The target is the bacterial large ribosomal subunit protein uL23: MYYVIKRPLITEKNSILAEKGVYVFEVDKDASKDEIKKAVEKYFRVKVANVNTANCRGRSKRTRFGVSKPVAWKKALVRLNKGEKISLFEGA

The starting antibody Fv, with heavy and light chains each numbered sequentially: VH: QVQLVQSGAEVKKPGASVKVSCKASGYTFELFPINWVRQATGQGLEWMGWINIALGKAGYAQKFQGRVTMTRNTSISTAYMELSSLRSEDTAVYYCARIVLTINRIYASYWGQGTTVTVSS VL: QSVLTQPPSVSAAPGQKVTISCSGSSSLIENYYVSWYQQLPGTAPKLLIYDNSKRPSGIPDRFSGSKSGTSATLGITGLQTGDEADYYCGTYDKSPNASTVFGGGTKLTVL

Modelled complex:
């Protein structure tokens, strides 16, 4: 099954961004900014102001077949309109 | 298609514990919290708590604080609710539900089939 | 006892319409979106209405929702015997811990 939004990226730095209305996700490497915006708005019932993406490299791992090649992945920084909030990044 | 499949019925004695599982499929498990809701025979829906799947952190209704633990295993897309020190009044059907949660709304978009827990001596 | 008040039962004949009310304090229904759930006998609840008035895919338009002030209303037109179920309203109770609160439920009898 294809998913535009793969998972939230929750770190101390990204939690600080969430306080400022910016939410960070791992997304499908082929997802467009418009697809990401639509998915976030549909899943979280929020209005998205802006999406920025970054192409990232995974790390190489040692396997029984040698050193694996880094797997490319994409992250998205999603800025919401004022007053919008995604509770996913908050604790219970 | 979104699906939540719960573990089978349980019969327990007072003082025991029960752990109900809820396996999710058809969506990205970490994006949506899970509610746990129970319903005694002939009674209404009672919210027990919820778990933030991404963080693994739970919030519990005050009534259950100290007796309930909600956890998850993201590698197998499964949430768990464990209720300890069981009493006869804990006899109920226990549901997991995927929720949509924002600053001004919460609703359960999909529900598991329910797990009957019977507590009797 | 539920903080959201629903009538315990309503009834009407096939083909007629019925409304089910859900009232709460100003800190609940007035400030937060309302959802409605249908629970057919022996089954899990199912989302019927969300965001006060929106229907999920697969829910026919004879089910409707509205909200005014501290009260929400579920409307069902063209009643069918298969609509015989328990109906629950739900909303957000942000105090204390981002919790869901349900109404006490309304049993609909179609006769």
């Amino acid at each position: 099954m294809y998913y535009v939004i793969k998972r939230p990226l929750i770190t101390e730095k990204n939690s600080i961004l969430a306080e400022k209305g910016v939410y960070v996700f791992e997304v499908d490497k082929d997802a467009s900014k418009d697809e990401i915006k639509k998915a976030v708005e549909k899943y979280f019932r929020v209005k998205v102001a802006n999406v920025n993406t970054a192409n990232c490299r995974g790390r190489s791992k040692r396997t029984r077949f040698g050193v694996s090649k880094p797997v490319a992945w994409k992250k998205a920084l999603v800025r919401l309109n004022k007053g919008e909030k995604i509770s996913l990044f908050e604790g219970a | 298609q979104v699906q939540l499949v719960q573990s089978g019925a349980e019969v327990k004695k007072p003082g025991a514990s029960v752990k109900v599982s809820c396996k999710a499929s058809g969506y990205t498990f970490e994006l949506f919290p899970i509610n746990w809701v129970r319903q005694a025979t002939g009674q209404g829906l009672e919210w027990m708590g919820w778990i933030n799947i991404a963080l693994g952190k739970a919030g519990y209704a005050q009534k259950f604080q100290g007796r309930v633990t909600m956890t998850r295993n993201t590698s197998i897309s499964t949430a768990y609710m464990e209720l300890s020190s069981l009493r006869s009044e804990d006899t109920a059907v226990y549901y997991c539900a995927r929720i949509v949660l924002t600053i001004n709304r919460i609703y359960a978009s999909y529900w598991g089939q329910g797990t009957t827990v019977t507590v009797s001596s | 006892q539920s903080v959201l008040t629903q009538p315990p039962s309503v009834s009407a004949a096939p083909g007629q319409k019925v409304t089910i009310s859900c009232s709460g304090s100003s800190s609940l229904i007035e400030n937060y979106y309302v959802s409605w759930y249908q629970q057919l006998p022996g089954t899990a609840p199912k989302l019927l209405i969300y965001d006060n008035s929106k229907r999920p895919s697969g829910i026919p338009d004879r089910f409707s929702g509205s909200k005014s002030g501290t009260s929400a209303t579920l409307g069902i037109t063209g009643l069918q015997t298969g609509d015989e179920a328990d109906y629950y309203c739900g909303t957000y109770d942000k105090s204390p811990n981002a919790s869901t609160v349900f109404g006490g439920g309304t049993k609909l009898t179609v006769l």

Every structure and every change in binding described here is a computed prediction, not a measurement.

Problem. Give me a call on heavy P33Y with heavy I103G: keep, cut, or indifferent?

Solution. Keep; predicted binding improves greatly, and this becomes the working design. The starting antibody has no reliable placement on the target. Now heavy Y33, in CDR-H1, rests against target L88 and hydrogen bonds to the backbone of target S87 and G91, as a proline side chain cannot. In CDR-H3, the backbone of heavy G103 hydrogen bonds to target S87. Either replacement, or both, may be responsible.

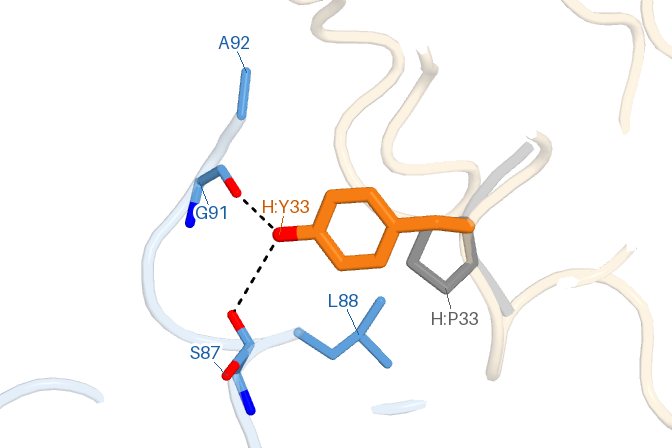
Heavy P33Y, old side chain gray and new orange, with target S87, L88 and G91 in blue. Dashes in these pictures mark polar contacts in a single prediction; the text goes by what most predictions agree on, which may be fewer bonds.

Problem. Determine whether predicted binding rises after heavy Y27M and heavy L55W.

Solution. No, it falls, so the working design stands. Heavy M27 retains the backbone hydrogen bond to target Y3. In CDR-H2, heavy W55 keeps leucine's contacts with target I10 and G91 and adds a hydrogen bond to the target L88 backbone. However, heavy L31 loses target R7, which may outweigh that gain.

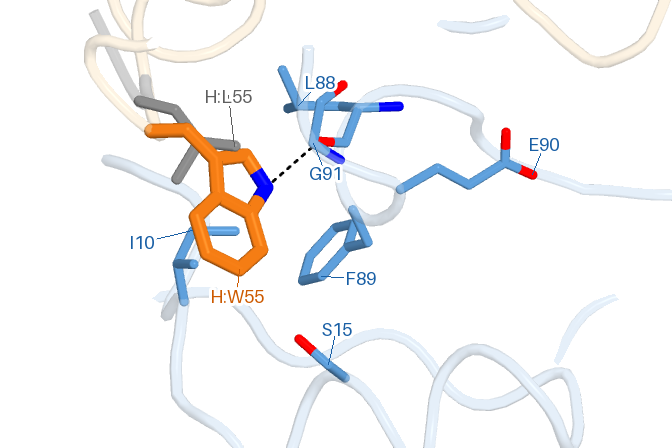
Heavy L55W with target I10, L88 and G91.

Problem. What is your best estimate: do heavy G26R and heavy F32H strengthen, weaken or preserve binding?

Solution. They weaken it greatly, by this estimate, and no dependable pose remains. Heavy G26 only grazes target M1 and Y3, while heavy F32 lies against target Y43. The more polar histidine may suit that aromatic contact poorly, though the arginine could also contribute.

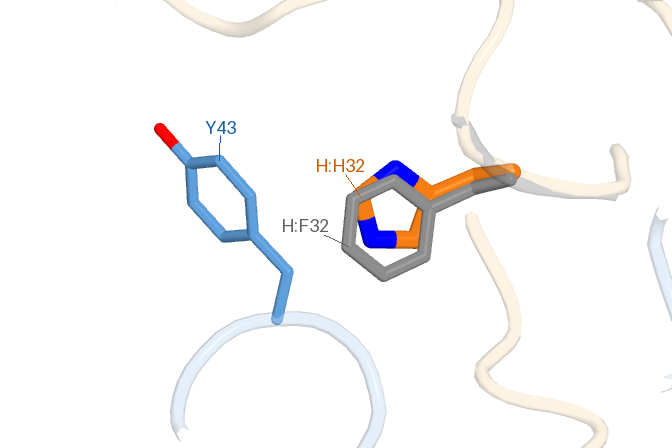
Heavy F32H with target Y43.

Problem. Is heavy E30Q with heavy G103H harmful or helpful to the complex?

Solution. Neither; the prediction is roughly neutral, and the pair is dropped. Heavy E30 leans on target R7, whereas glutamine only brushes it. Heavy H103 loses glycine's hydrogen bond to target S87. Among other shifts, light D51 gains a salt bridge to target R45, possibly compensating, although heavy R105 brings a like charge nearby.

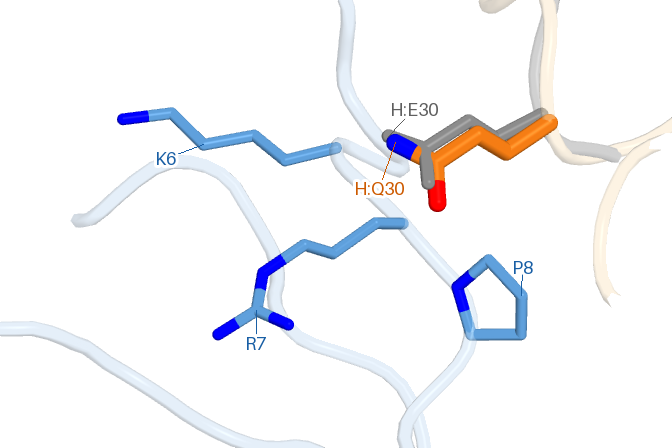
Heavy E30Q with target K6, R7 and P8.

Problem. Could I trouble you to assess whether heavy F32V and heavy Y33E make a better or a worse binder?

Solution. A far worse binder, as modelled, with no trustworthy placement. Two neighboring rings go at once: heavy F32 against target Y43, and heavy Y33 against target L88. A short valine and a charged glutamate probably cannot cover the same surface.

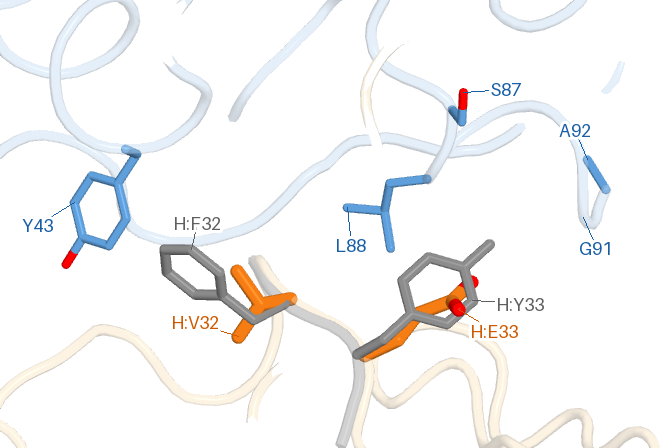
Heavy F32V and Y33E with target Y43, S87, L88 and G91.

Problem. Your call on heavy T28I with heavy V100I: keep, cut, or indifferent?

Solution. Indifferent; computed binding is flat, and neither is retained. Heavy T28 touches target K6 and hydrogen bonds to the target I5 backbone. Isoleucine, lacking a hydroxyl, settles against target Y3 instead. Heavy I100 just reaches target Y43 and R45, while heavy E30 loses target R7. The gains and losses appear to cancel.

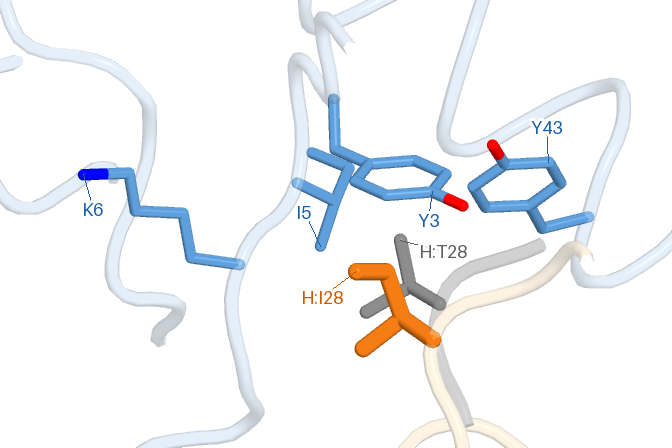
Heavy T28I with target Y3, I5 and K6.

Problem. Determine whether modelled binding rises after heavy L31Y and heavy K57W.

Solution. No, it falls steeply, and the pose becomes uncertain. Heavy L31 nestles among target I5, R7, P8, F25, Y43 and F44, whereas heavy K57 merely skims target A92. Tyrosine is plausibly too large for leucine's mostly hydrophobic pocket, but this trial cannot clear the tryptophan.

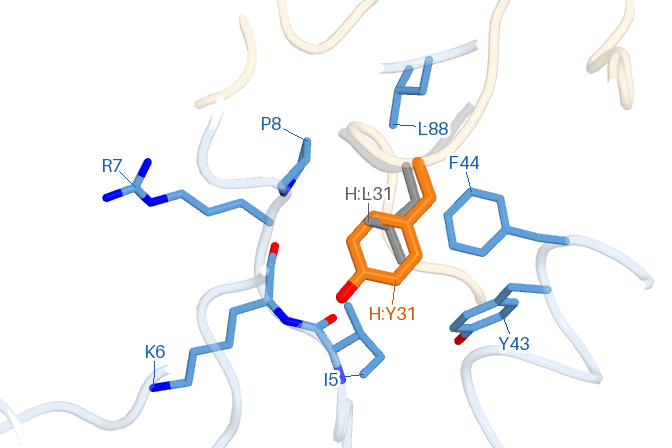
Heavy L31Y, laid onto the earlier design's pose, with target I5, R7, Y43 and F44.

Problem. Would you estimate that heavy F32I and heavy L55M strengthen, weaken or preserve binding?

Solution. They weaken it sharply, by this estimate, leaving no reliable pose. Both replacements stay hydrophobic, at positions that otherwise meet target Y43 and target I10 and G91, respectively. Shape may therefore matter: branched isoleucine cannot offer the flat face of phenylalanine.

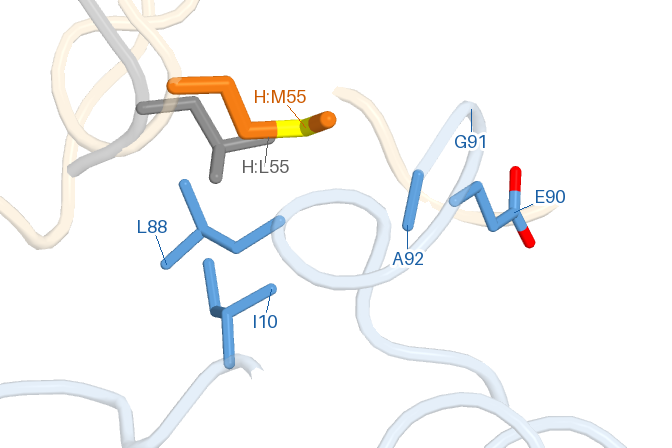
Heavy L55M with target I10, L88 and G91.

Problem. Are heavy T28P and heavy L55N harmful or helpful to the complex?

Solution. Very helpful, the prediction says, and both enter the working design. Heavy P28 trades threonine's contacts with target I5 and K6 for target Y3 and Y43. Proline sits well against aromatic rings and may also stiffen the loop. Heavy N55 gives up target I10 and hardly reaches target G91, and heavy Y33 loses its bond to that glycine. The contacts point toward proline, but the trial does not isolate it.

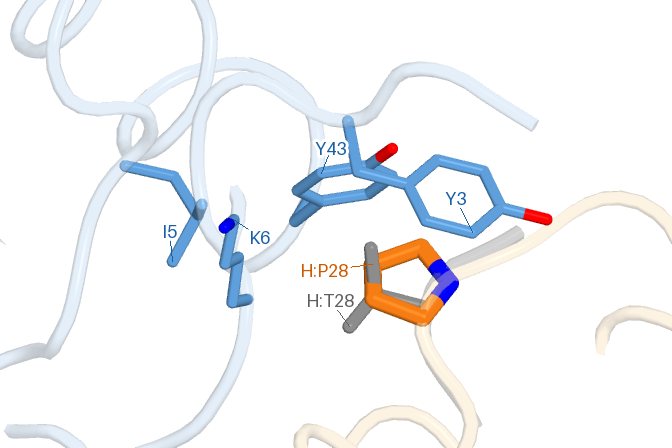
Heavy T28P with target Y3, I5, K6 and Y43.

Problem. Could you assess whether heavy L31A and heavy G103W make a better or a worse binder?

Solution. A much worse binder, by prediction. Alanine only grazes the pocket that heavy L31 fills. Heavy W103 loses the hydrogen bond to target S87, and heavy L101 and T102 let go of target S87 and F44. Since the histidine variant loses the same bond without evident cost, the emptied pocket is the likelier cause.

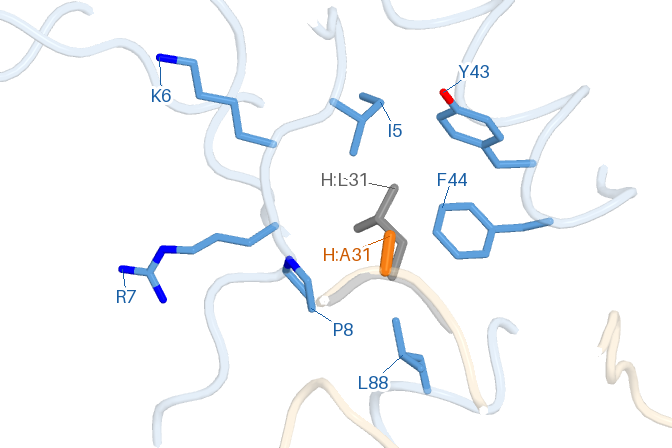
Heavy L31A with target I5, P8, Y43 and F44.

Problem. Give me a call on heavy G103R with heavy S109D: keep, cut, or indifferent?

Solution. Indifferent; expected binding is flat, and the working design stays. Heavy position 109 makes no lasting contact either way. Heavy R103 forfeits the bond to target S87, and heavy L101 and T102 again lose contacts. Meanwhile target R45 gains a hydrogen bond from heavy Y107 and a salt bridge with light D51, perhaps restoring the balance.

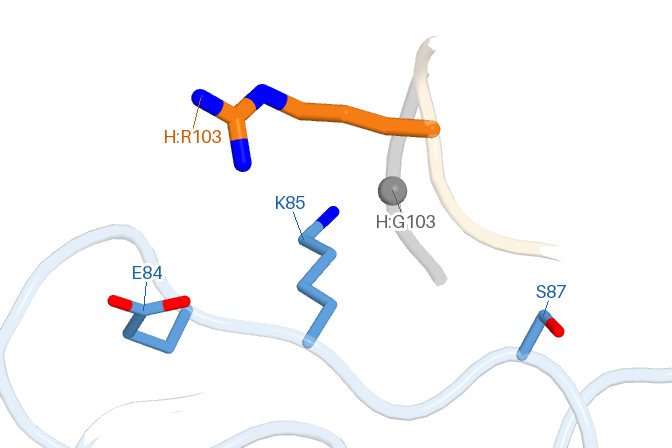
Heavy G103R with target E84, K85 and S87.

Problem. Determine whether computed binding rises after heavy E30D and heavy L31I.

Solution. No, it falls. Heavy D30 still meets target R7. Heavy I31 keeps target I5, R7, Y43 and F44 but misses target F25. Isoleucine branches closer to the backbone than leucine and may fill the pocket less deeply, though the shorter aspartate could share the blame.

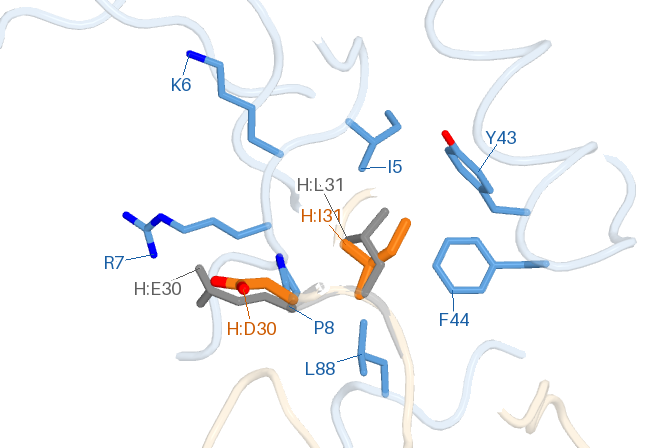
Heavy E30D and L31I with target I5, R7, Y43 and F44.

Problem. Your best estimate, please: do light Y50D and light Y92N strengthen, weaken or preserve binding?

Solution. They preserve it, by this estimate, and are not carried forward. Light position 50, in the framework, goes from glancing contact to a salt bridge with target R45, which heavy Y107 also engages. Light position 92, in CDR-L3, has no steady partner either way. The new charge pair may only repay the cost of shedding water.

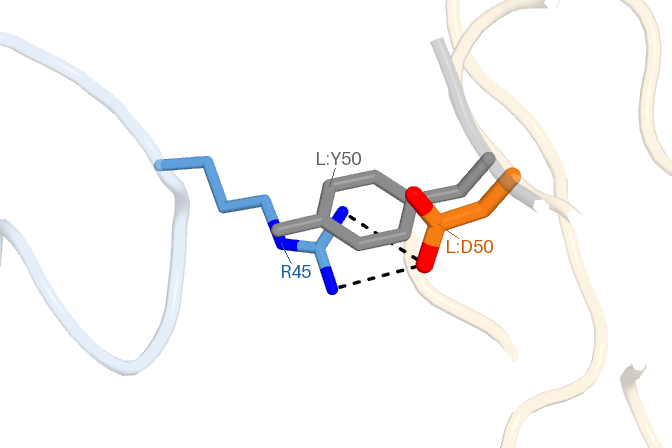
Light Y50D with target R45.

Problem. Is heavy F32V with light A98K harmful or helpful to the complex?

Solution. Very harmful, as computed. Light K98, unlike alanine, reaches the target's tail, forming a salt bridge with target E90 and hydrogen bonds to the backbone of target G91 and A92. Heavy V32, however, loses target Y43. The added polar contacts apparently cannot make up for the missing ring.

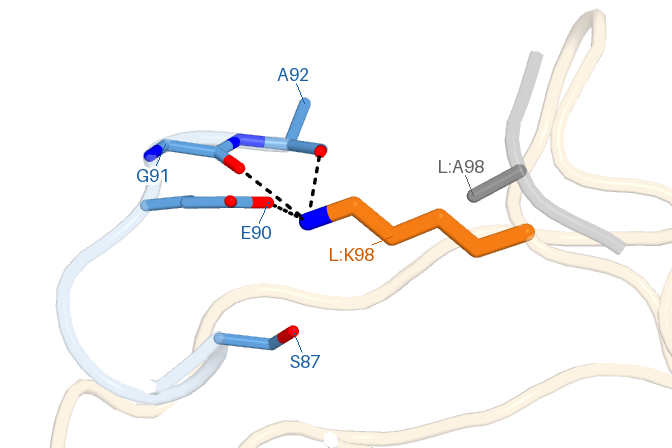
Light A98K with target E90, G91 and A92.

Problem. May I ask whether heavy P28W and heavy F32L make a better or a worse binder?

Solution. A far worse binder is predicted, with no convincing placement. Heavy P28 and F32 both press against target Y43, so replacing them together probably disrupts the fit around that ring. Their separate shares are unknown.

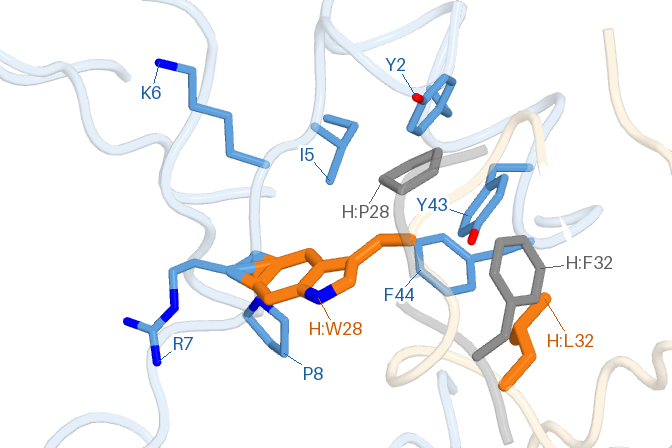
Heavy P28W and F32L with target I5, Y43 and F44.

Problem. Make a call on heavy P28T with heavy Y33P: keep, cut, or indifferent?

Solution. Cut; modelled binding worsens greatly. Both replacements restore starting residues. Heavy T28 returns to target I5 and K6, leaving target Y3 and Y43, while heavy P33 loses tyrosine's hold on target S87 and L88. New CDR-H3 contacts with target I86 and S87 seem insufficient to compensate.

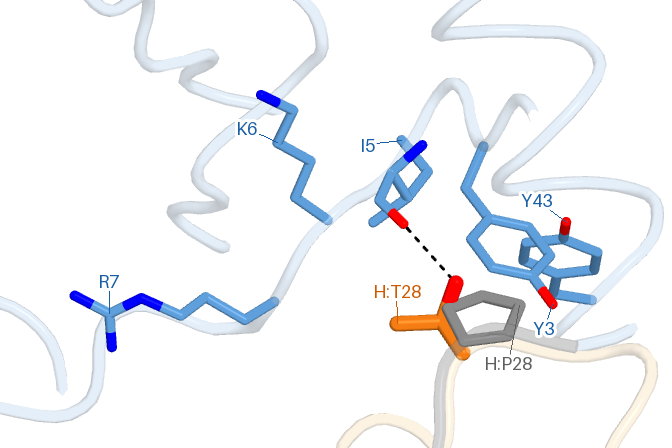
Heavy P28T with target Y3, I5, K6 and Y43.

Problem. Determine whether predicted binding rises after heavy Y27F and light A98V.

Solution. No, it stays flat, and neither is adopted. Heavy position 27 bonds to target Y3 through its backbone, so the tyrosine hydroxyl appears dispensable. Neither alanine nor valine at light position 98 holds a contact with the target.

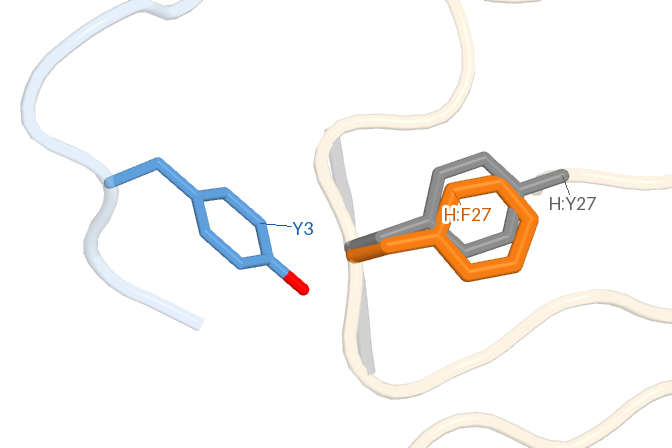
Heavy Y27F with target Y3.

Problem. Could you estimate whether heavy G26D and heavy A54R strengthen, weaken or preserve binding?

Solution. They weaken it, by this estimate. Heavy D26, like glycine, remains at the fringe near target Y3. Heavy A54 sits against target P8 and L88; arginine keeps the former, reaches target I10, and exchanges packing against the latter for a hydrogen bond to its backbone. These contacts do not clearly explain the decline.

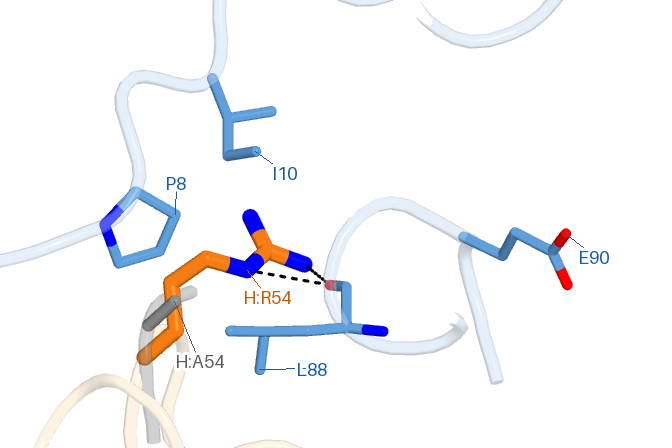
Heavy A54R with target P8, I10 and L88.

The best design overall carries heavy T28P, P33Y, L55N and I103G, and is predicted to bind far better than the start, with a confidently modelled interface. Its sequence is: VH: QVQLVQSGAEVKKPGASVKVSCKASGYPFELFYINWVRQATGQGLEWMGWINIANGKAGYAQKFQGRVTMTRNTSISTAYMELSSLRSEDTAVYYCARIVLTGNRIYASYWGQGTTVTVSS VL: QSVLTQPPSVSAAPGQKVTISCSGSSSLIENYYVSWYQQLPGTAPKLLIYDNSKRPSGIPDRFSGSKSGTSATLGITGLQTGDEADYYCGTYDKSPNASTVFGGGTKLTVL

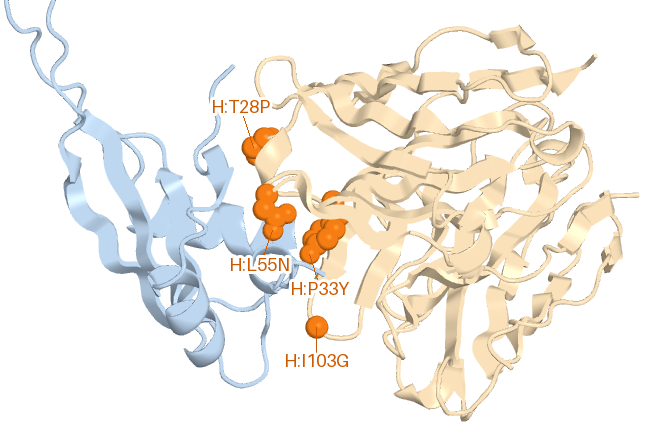
The whole final complex, target pale blue and binder pale orange, with side chains that differ from the start as orange spheres.

What does this target want? The predictions favor an interface led by CDR-H1: leucine at heavy 31 in the pocket of target I5, F25, Y43 and F44; phenylalanine at heavy 32 against target Y43; proline at heavy 28 against target Y3 and Y43; and tyrosine at heavy 33, combining packing against target L88 with a hydrogen bond to the target S87 backbone. In support, small heavy A54 meets target P8 and L88, heavy L101, T102 and G103 contact target S87, F44 and V46, and polar heavy N52 and R105 bond to the backbone of target L88 and R45, respectively.

Because replacements come in pairs, these preferences are inferences. Still, the predictions argue against shrinking, enlarging or rebranching heavy L31, and against exchanging heavy F32 for histidine or an aliphatic residue. They tolerate histidine or arginine at heavy 103 in the pairs tried, and show no net gain in variants that add salt bridges to target R45 or E90. Above all, they favor preserving the close hydrophobic and aromatic fit around target Y43.